# Fitting a helical minibinder to a Mailhella DUF4851 protein

How does a small helical protein cover exposed hydrophobic side chains while satisfying the polar and charged groups among them? That is the problem at this loop-rich site on a DUF4851 domain-containing protein from Mailhella.

The target sequence: MMRHTLFLLAFLAFSLPCTAMAQWSVLRGAGPEASFESTARPTVAVKASPELAVVAQGKMTVSLSTDSSFSGGAAGTVWYCLSAGENAQLAVALADAGSLYWHPGILATNLDFLPVLYSCGSDRPGSVTQRVFVRPVHLDPWMPAFAEKGAGWTAGVLVSQYVWIVDNGAGKLLVEYREPLASEGCPIVDDAELRAFVHRADTAFSARFGKNGDIDADSLVPYAWDRAGVSPRLLSVVLGSTMERPF

Our starting binder, 64 residues long: MSDELEFLLALLKYVETLGSKFDEPRKKLEEIIEKLKKTGDPYSPEYKRDFREFKEDMKEAWDR

Modelled complex:
Amino acid sequence: MMRHTLFLLAFLAFSLPCTAMAQWSVLRGAGPEASFESTARPTVAVKASPELAVVAQGKMTVSLSTDSSFSGGAAGTVWYCLSAGENAQLAVALADAGSLYWHPGILATNLDFLPVLYSCGSDRPGSVTQRVFVRPVHLDPWMPAFAEKGAGWTAGVLVSQYVWIVDNGAGKLLVEYREPLASEGCPIVDDAELRAFVHRADTAFSARFGKNGDIDADSLVPYAWDRAGVSPRLLSVVLGSTMERPF
Amino acid sequence: MSDELEFLLALLKYVETLGSKFDEPRKKLEEIIEKLKKTGDPYSPEYKRDFREFKEDMKEAWDR
Repeated sequence: MMRHTLFLLAFLAFSLPCTAMAQWSVLRGAGPEASFESTARPTVAVKASPELAVVAQGKMTVSLSTDSSFSGGAAGTVWYCLSAGENAQLAVALADAGSLYWHPGILATNLDFLPVLYSCGSDRPGSVTQRVFVRPVHLDPWMPAFAEKGAGWTAGVLVSQYVWIVDNGAGKLLVEYREPLASEGCPIVDDAELRAFVHRADTAFSARFGKNGDIDADSLVPYAWDRAGVSPRLLSVVLGSTMERPF
Repeated sequence: MSDELEFLLALLKYVETLGSKFDEPRKKLEEIIEKLKKTGDPYSPEYKRDFREFKEDMKEAWDR
């Protein structure tokens, strides 16, 4: 009985290449340690600081923007978790480009004309890029979902955006720490205030990467298909462009 | 299609709040919107080029 089970498992392992095994283990949802956990591609847990309470979670499709003449209508999948506190929000998104690859860097976004107040890091795979900018509320993919939950803002959003290009370029982990502004403009923020904001953003969450198998899939509550008011077109704009080959 | 027009209209509303030094990029965006209404094709090389030019005009206006 046990020998027959072992032979079946061994046979399946020999029949399935490593890439197939990775796909079978991919689950994204709320876990015991963090409100956003992914078992593979990549293995990661993103934990918001305790003052930020989850207001929405889900998965959705977005249209992918590409430079290829053949790629109209391509779609990606985004898993997201939105958290809010009194004067701050965190948005976590893991975006899968399917058979395409995310273009690295700020030049790949359709909103990259917004002034960047602070920039840190590298757009190389495996690194994080941090950018600070002001996003007007009506160009924000997340604000309708936050507003539906009573956490909406009306003018500008001061954003610290963290981007990892993951899964050999097919994945993008995007985390936004967000605070409200009284205006939609791009004011020159005092250097001390900017440094204080960056410090609050850097301490508002943790992202812990691991290996396949480090997160028990049975411990997750999987995200369901749900937009929760998230704007798919504006999210596609914020996620940026894709390409046919990895960076 | 209507999603791209909705995005462009939201973007126009934002640019209209920025003041007169952004008048040139605002007019470019208005032209892009009118052209997209006629063609219905947000994937064309012409649309991609026109939107790229709009973004460059926005960057220049901020630097002025």

Every structure and every change in binding here is computed, not measured. Each mutant is built on the best design so far, the reference, and judged against it. Mutations are always in the binder.

## Helix 1 and the target's Arg233, His138 and Leu139

Does Glu4 to Arg with Tyr14 to Gln improve recognition of the target? No, predicted recognition worsens sharply. In the reference, Glu4 forms a salt bridge with target Arg233, and Tyr14 lies against target Leu114, Pro136, His138 and Leu139. The mutant cannot be placed reliably, so charge repulsion and lost ring packing are only plausible causes.

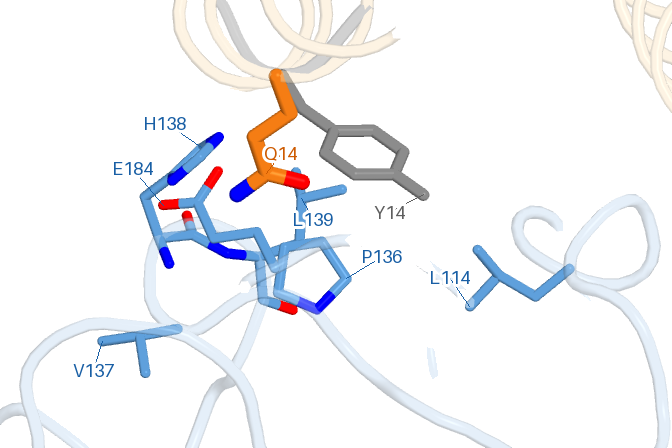
Tyr14 to Gln overlaid on the reference pose, with the old side chain gray, the new one orange, and target residues, including Pro136, His138 and Leu139, blue. Each close-up shows one of several predicted models, with close polar atoms joined by dashes; the description keeps to bonds found in a majority of the models.

How is binding affected by Tyr14 to Lys with Phe51 to Leu? Very negatively, in the prediction, which settles on no trustworthy arrangement. Lysine would bring a charge to Tyr14's largely hydrophobic patch, while leucine removes the ring touching target Asn110. Either could be responsible.

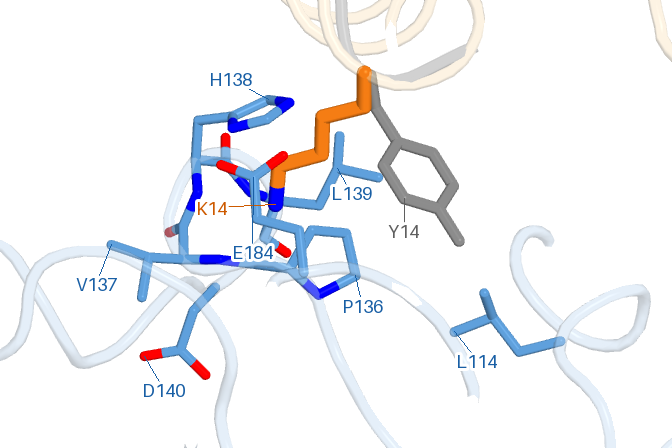
Tyr14 to Lys overlaid on the reference pose, near target Leu114, His138 and Leu139.

Does Phe7 to Trp with Ala10 to Asp leave binding intact? No, it impairs predicted binding. Trp7 keeps phenylalanine's contacts with target Leu111, Leu234 and Val237 and adds Leu139 and Arg233. Asp10 retains the backbone hydrogen bond to target His138 and pairs with Arg233, but binder Glu4 loses its own salt bridge there. The new pairing may merely displace the old.

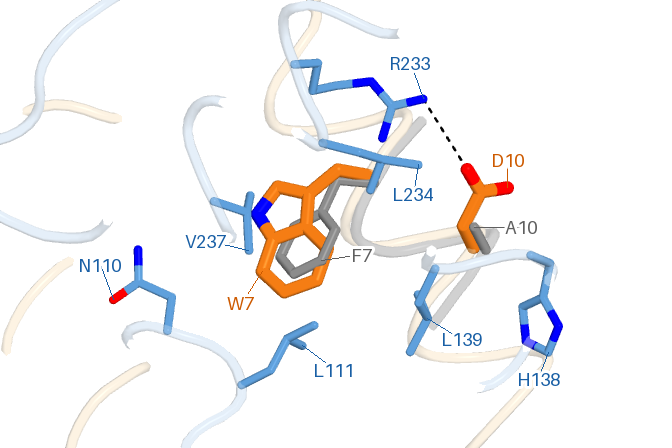
Phe7 to Trp and Ala10 to Asp, with target Leu111, His138, Arg233 and Val237.

Is the mutant carrying Phe7 to Tyr and Ala10 to Phe a better binder than the reference? No, it is predicted to be far poorer, with no dependable docking. A hydroxyl may sit badly among Phe7's hydrophobic partners, and a ring may not fit where alanine approaches target His138.

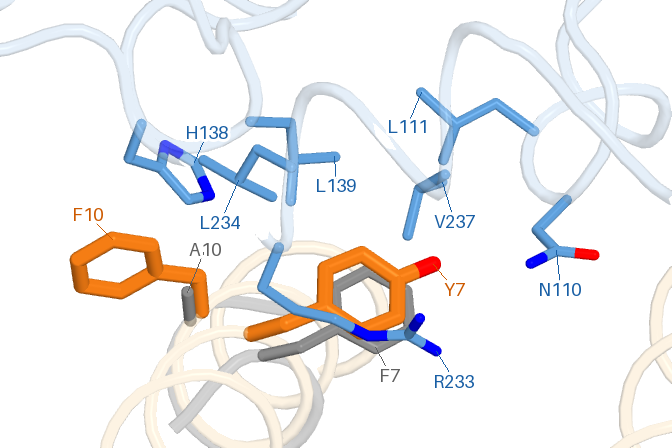
Phe7 to Tyr and Ala10 to Phe, with target Leu111, His138 and Leu234.

What affinity change should we expect from Tyr14 to Leu with Lys59 to Val? A predicted decrease. Val59 touches target Phe113, as lysine does. Leu14 keeps target Pro136 and Leu139 but gives up Leu114 and His138, and binder Lys55 leaves target Asn110. We cannot tell which difference matters.

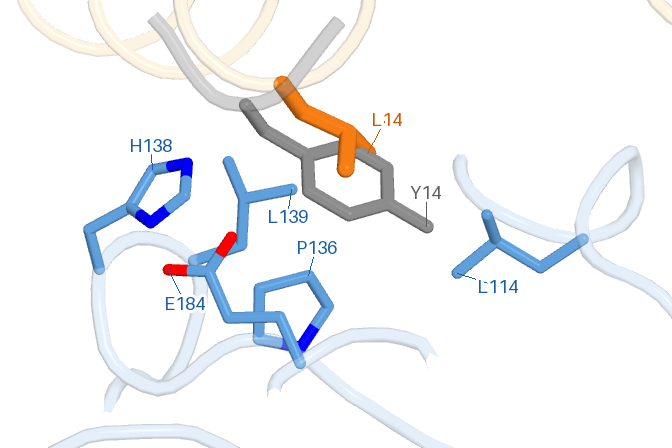
Tyr14 to Leu beside target Leu114, Pro136, His138 and Leu139.

Is binding increased, decreased or unchanged by Glu4 to Ala with Tyr14 to Phe? Decreased, as computed. Phe14 preserves tyrosine's contacts, while Ala4 exchanges the salt bridge to target Arg233 for contact with target Phe70. Binder Glu6 takes over the bridge, but target Leu234 loses contact with binder Phe7, and target Asn110 with binder Phe51 and Lys55, suggesting a shifted fit.

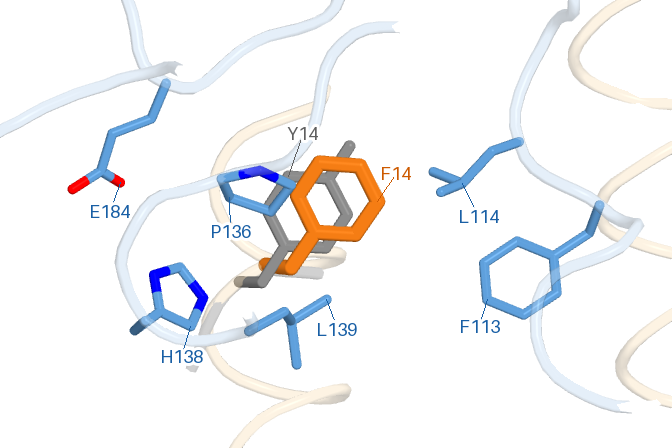
Tyr14 to Phe beside target Leu114, Pro136, His138 and Leu139.

Does Tyr14 to Ser with Trp62 to Phe confer better recognition? Yes, predicted recognition improves, and this mutant becomes the reference. Ser14 touches only target Pro136 and Leu139; Phe62 keeps target Pro115 but loses Cys186. Binder Lys13 now meets target His138, although Ala10's hydrogen bond to it disappears, along with some packing elsewhere. Smaller side chains may let the helices settle more comfortably, but the contacts alone do not explain the gain.

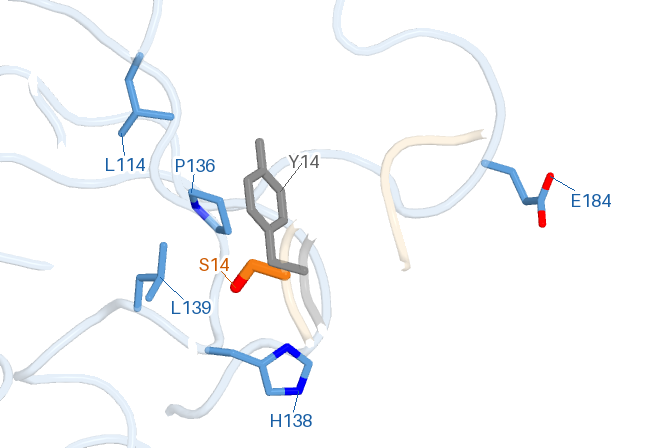
Tyr14 to Ser beside target Pro136, His138 and Leu139.

## The helical faces and the target's Phe113 and Arg233

How does binding respond to Asp3 to Ser with Phe62 to Val? Very negatively, by prediction, and no convincing complex emerges. Serine cannot reproduce Asp3's salt bridge to target Arg233, and valine may be too short to replace the ring against target Pro115.

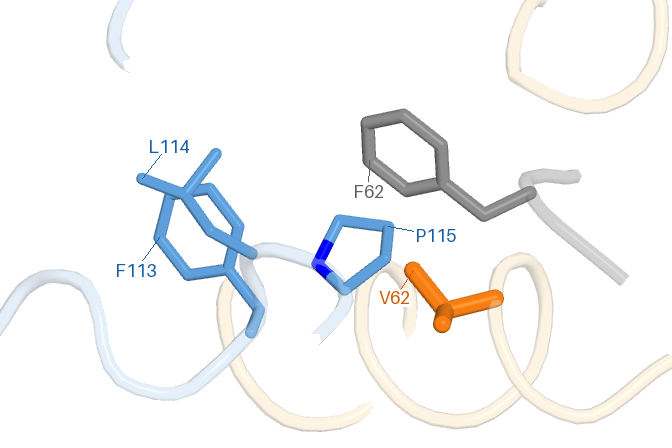
Phe62 to Val near target Phe113, Leu114 and Pro115.

Does binding survive Leu11 to Tyr with Lys13 to Ala intact? No, modelled binding is severely impaired, leaving the binder's position uncertain. In the reference, Leu11 nestles against target Phe113 and Leu139, where tyrosine may be too bulky or polar. Alanine probably also forfeits Lys13's reach to target His138.

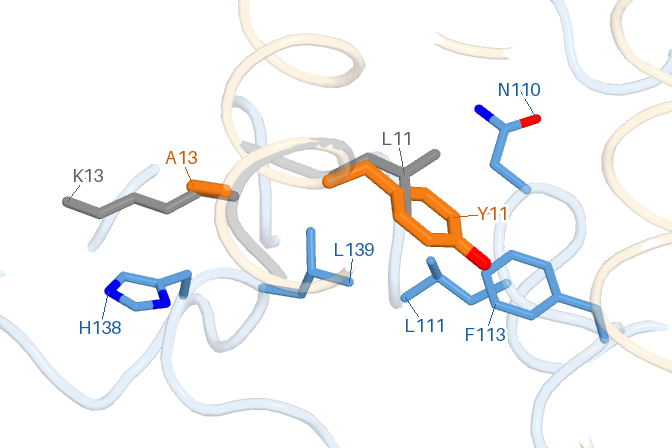
Leu11 to Tyr and Lys13 to Ala overlaid on the reference pose, near target Phe113, His138 and Leu139.

Do Glu4 to Gln and Tyr43 to Gln make a better binder? No, a poorer one is predicted. Glu4 only grazes target Arg233 in this reference, whereas Gln4 meets target Ser69 and Phe70 and hydrogen-bonds to the latter's backbone. Gln43 trades tyrosine's contact with Phe70 for a hydrogen bond to Ser69. Binder Ser14 leaves target Pro136, so gains at one end may cost fit at the other.

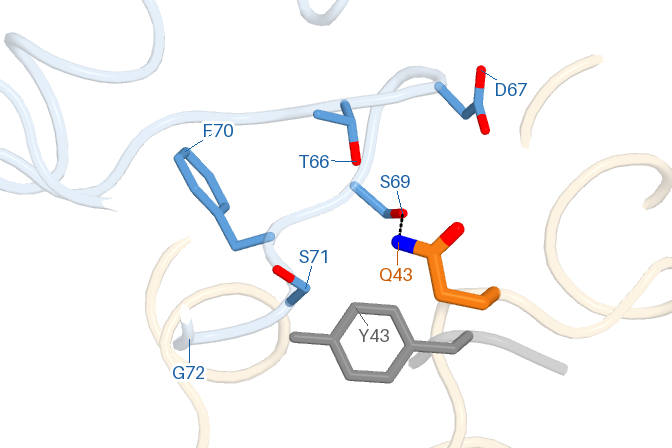
Tyr43 to Gln beside target Thr66, Ser69, Phe70 and Ser71.

What is the expected affinity change for Glu6 to Gln with Phe7 to Ser? A large predicted decrease, without a reliable bound structure. The reference pairs Glu6 with target Arg233 and rests Phe7 against target Asn110, Leu111 and Val237. Removing both charge and ring plausibly unseats helix 1.

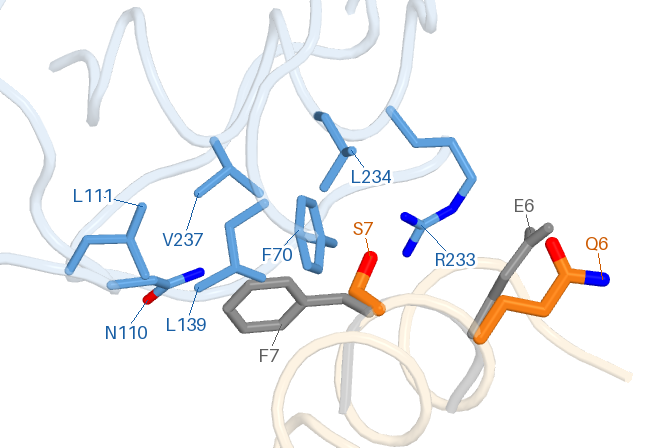
Phe7 to Ser and Glu6 to Gln overlaid on the reference pose, near target Leu111, Arg233 and Val237.

How would you classify binding after Glu4 to Ile with Phe51 to Ser? Greatly decreased, in a calculation that cannot place the binder securely. Glu4 has little contact to lose, which casts suspicion on removing Phe51's ring from target Asn110, though isoleucine could be disruptive too.

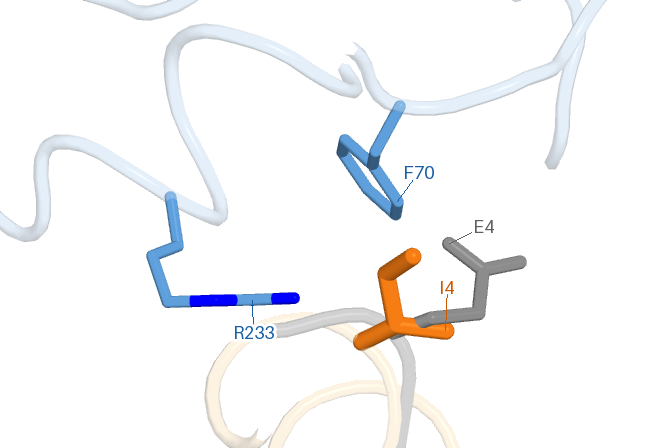
Glu4 to Ile overlaid on the reference pose, near target Phe70 and Arg233.

Does Lys13 to Glu with Ser14 to Tyr improve recognition? No, predicted recognition worsens. Glu13 stays against target His138 and adds a hydrogen bond, while Tyr14 adds target Leu114 to serine's partners. These contacts do not explain the decline: touching more of the target need not help.

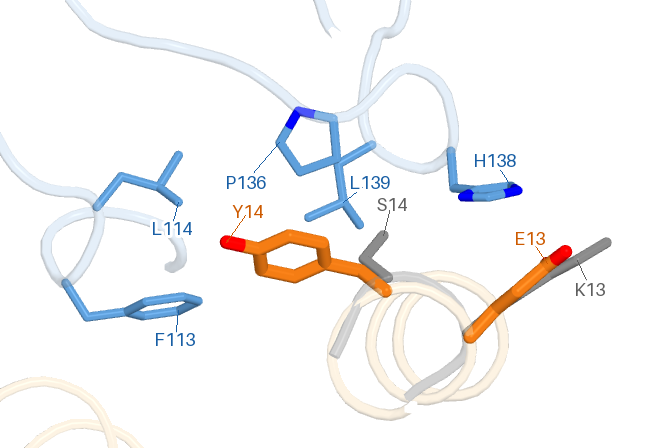
Ser14 to Tyr and Lys13 to Glu, with target Leu114, Pro136, His138 and Leu139.

How is binding affected by Asp3 to Glu with Glu4 to Asp? Positively, in the prediction, and both mutations join the reference. Glu3 stays against target Arg233, replaces the salt bridge with a backbone hydrogen bond, and also hydrogen-bonds to target Ser63. Position 4 goes from brushing Arg233 to having no consistent partner. Glutamate's longer reach may be what helps, though neither mutation is tested alone.

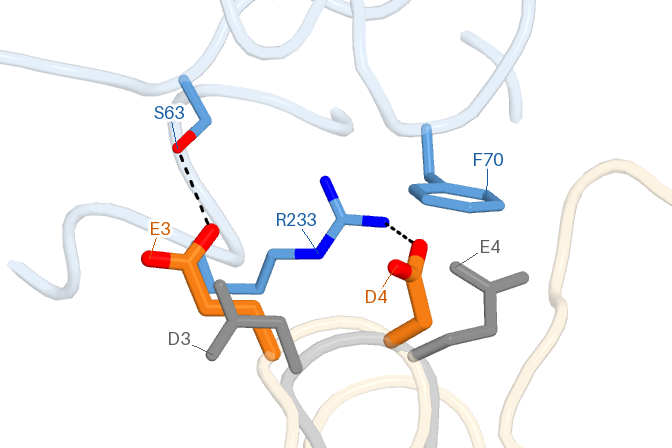
Asp3 to Glu and Glu4 to Asp, with target Ser63, Phe70 and Arg233.

Does Met58 to Pro with Lys59 to Tyr leave binding intact? No, predicted binding suffers badly, with no credible placement. Both original side chains lean on target Phe113. Proline lacks the backbone amide hydrogen that a helix uses, so it may distort helix 3, while tyrosine may crowd the target's ring.

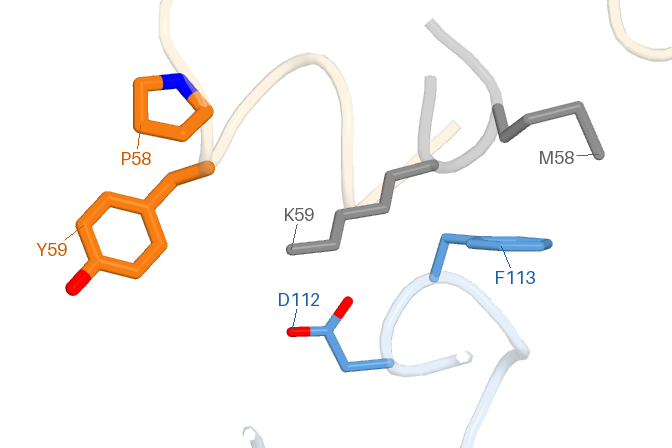
Lys59 to Tyr and Met58 to Pro overlaid on the reference pose, beside target Asp112 and Phe113.

## The target's Phe70 loop and neighbouring surfaces

Is the mutant with Tyr43 to Asn and Tyr47 to Ile better than the reference? Yes, it is predicted to bind far better, and both mutations carry forward. Where Tyr43 simply touches target Ser69, Asn43 hydrogen-bonds to target Thr66, Ser68 and the backbone of Ser71. Tyr47 has no lasting contact, but Ile47 meets target Phe70. Binder Asp4, Pro42 and Phe51 also gain contacts with this loop. Together, the mutations appear to match both its polar groups and its ring.

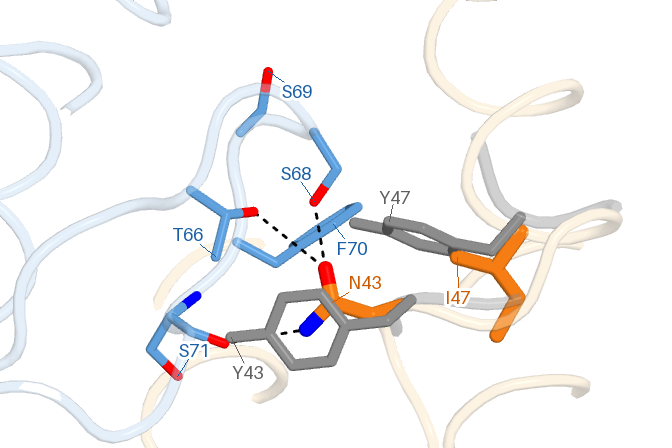
Tyr43 to Asn and Tyr47 to Ile, with target Thr66, Ser68, Phe70 and Ser71.

What happens to expected affinity with Ser14 to His and Phe51 to Trp? It falls steeply. Both larger rings keep the old partners, with His14 adding target His138 and Trp51 adding target Asn110. However, binder Glu3 and Asp4 lose hydrogen bonds to target Ser63 and Ser71, and binder Lys13 leaves His138. The extra bulk may push helix 1 out of position.

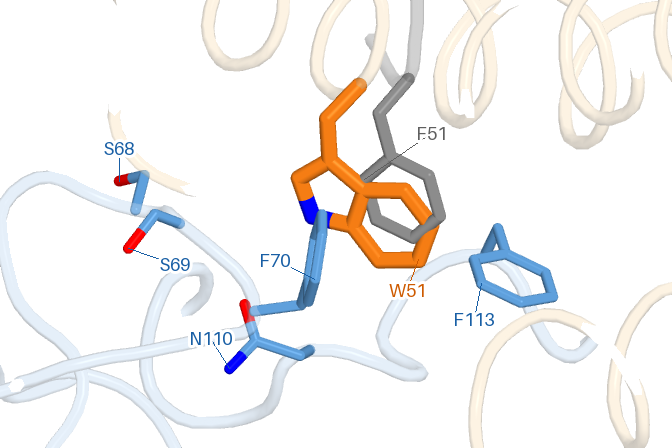
Phe51 to Trp among target Ser69, Phe70, Asn110 and Phe113.

Is binding increased, decreased or unchanged by Glu3 to Lys with Leu11 to Val? Decreased, as modelled. Lys3 loses the hydrogen bond to target Ser63 and puts a positive charge beside target Arg233. Val11 keeps target Leu139 but no longer reaches Phe113, and binder Phe62 slips off target Leu114. Repulsion and looser packing could both contribute.

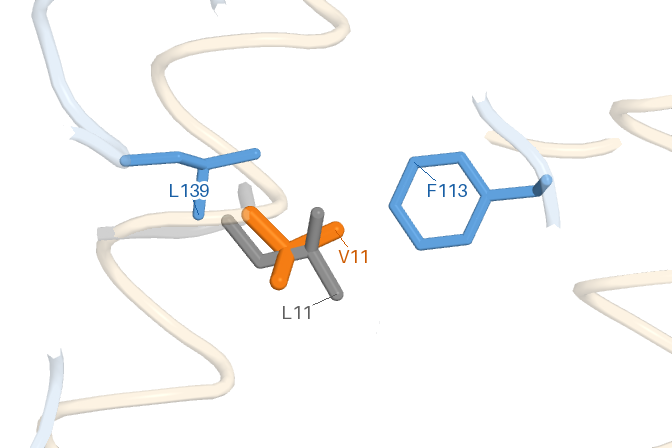
Leu11 to Val beside target Phe113 and Leu139.

## The whole interface

The best design carries Asp3 to Glu, Glu4 to Asp, Tyr14 to Ser, Tyr43 to Asn, Tyr47 to Ile and Trp62 to Phe. It is predicted to bind far better than the start, with a confidently modelled interface.

Its sequence: MSEDLEFLLALLKSVETLGSKFDEPRKKLEEIIEKLKKTGDPNSPEIKRDFREFKEDMKEAFDR

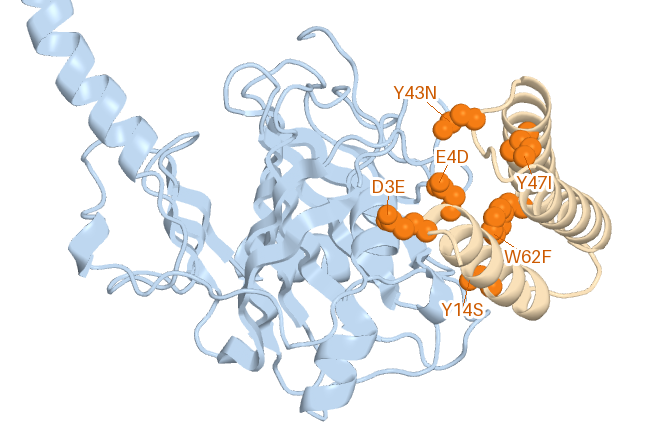
The final complex, with the target pale blue, the binder pale orange, and side chains that differ from the start as orange spheres.

So what does this target want? Because mutations come in pairs, preferences at single positions remain inferences. The predictions favor a hydrophobic centre: binder Phe7 against target Phe70, Leu111 and Val237, and binder Leu11 against target Phe113 and Leu139. On helix 3, long side chains at Lys55, Met58 and Lys59 surround that same Phe113, Lys55 pairs with target Asp112, and Phe62 covers target Leu114 and Pro115.

At the target's Phe70 loop, they favor a short hydrogen-bonding side chain, binder Asn43, with nonpolar Leu8, Pro42, Ile47 and Phe51 around the ring. Acidic residues suit the start of helix 1, where in the final model Glu3 reaches target Ser63 and Asp4 engages target Ser71 and Arg233. Further along, they favor a small Ser14 by target Pro136, with Lys13 against target His138.

The predictions argue against positive charge at binder positions 3 and 4, hydroxyl-bearing replacements at 7 and 11, shrinking 11 or 62 to valine, extra bulk at 10 or 14, swapping Phe51 for something smaller or larger, and proline within helix 3.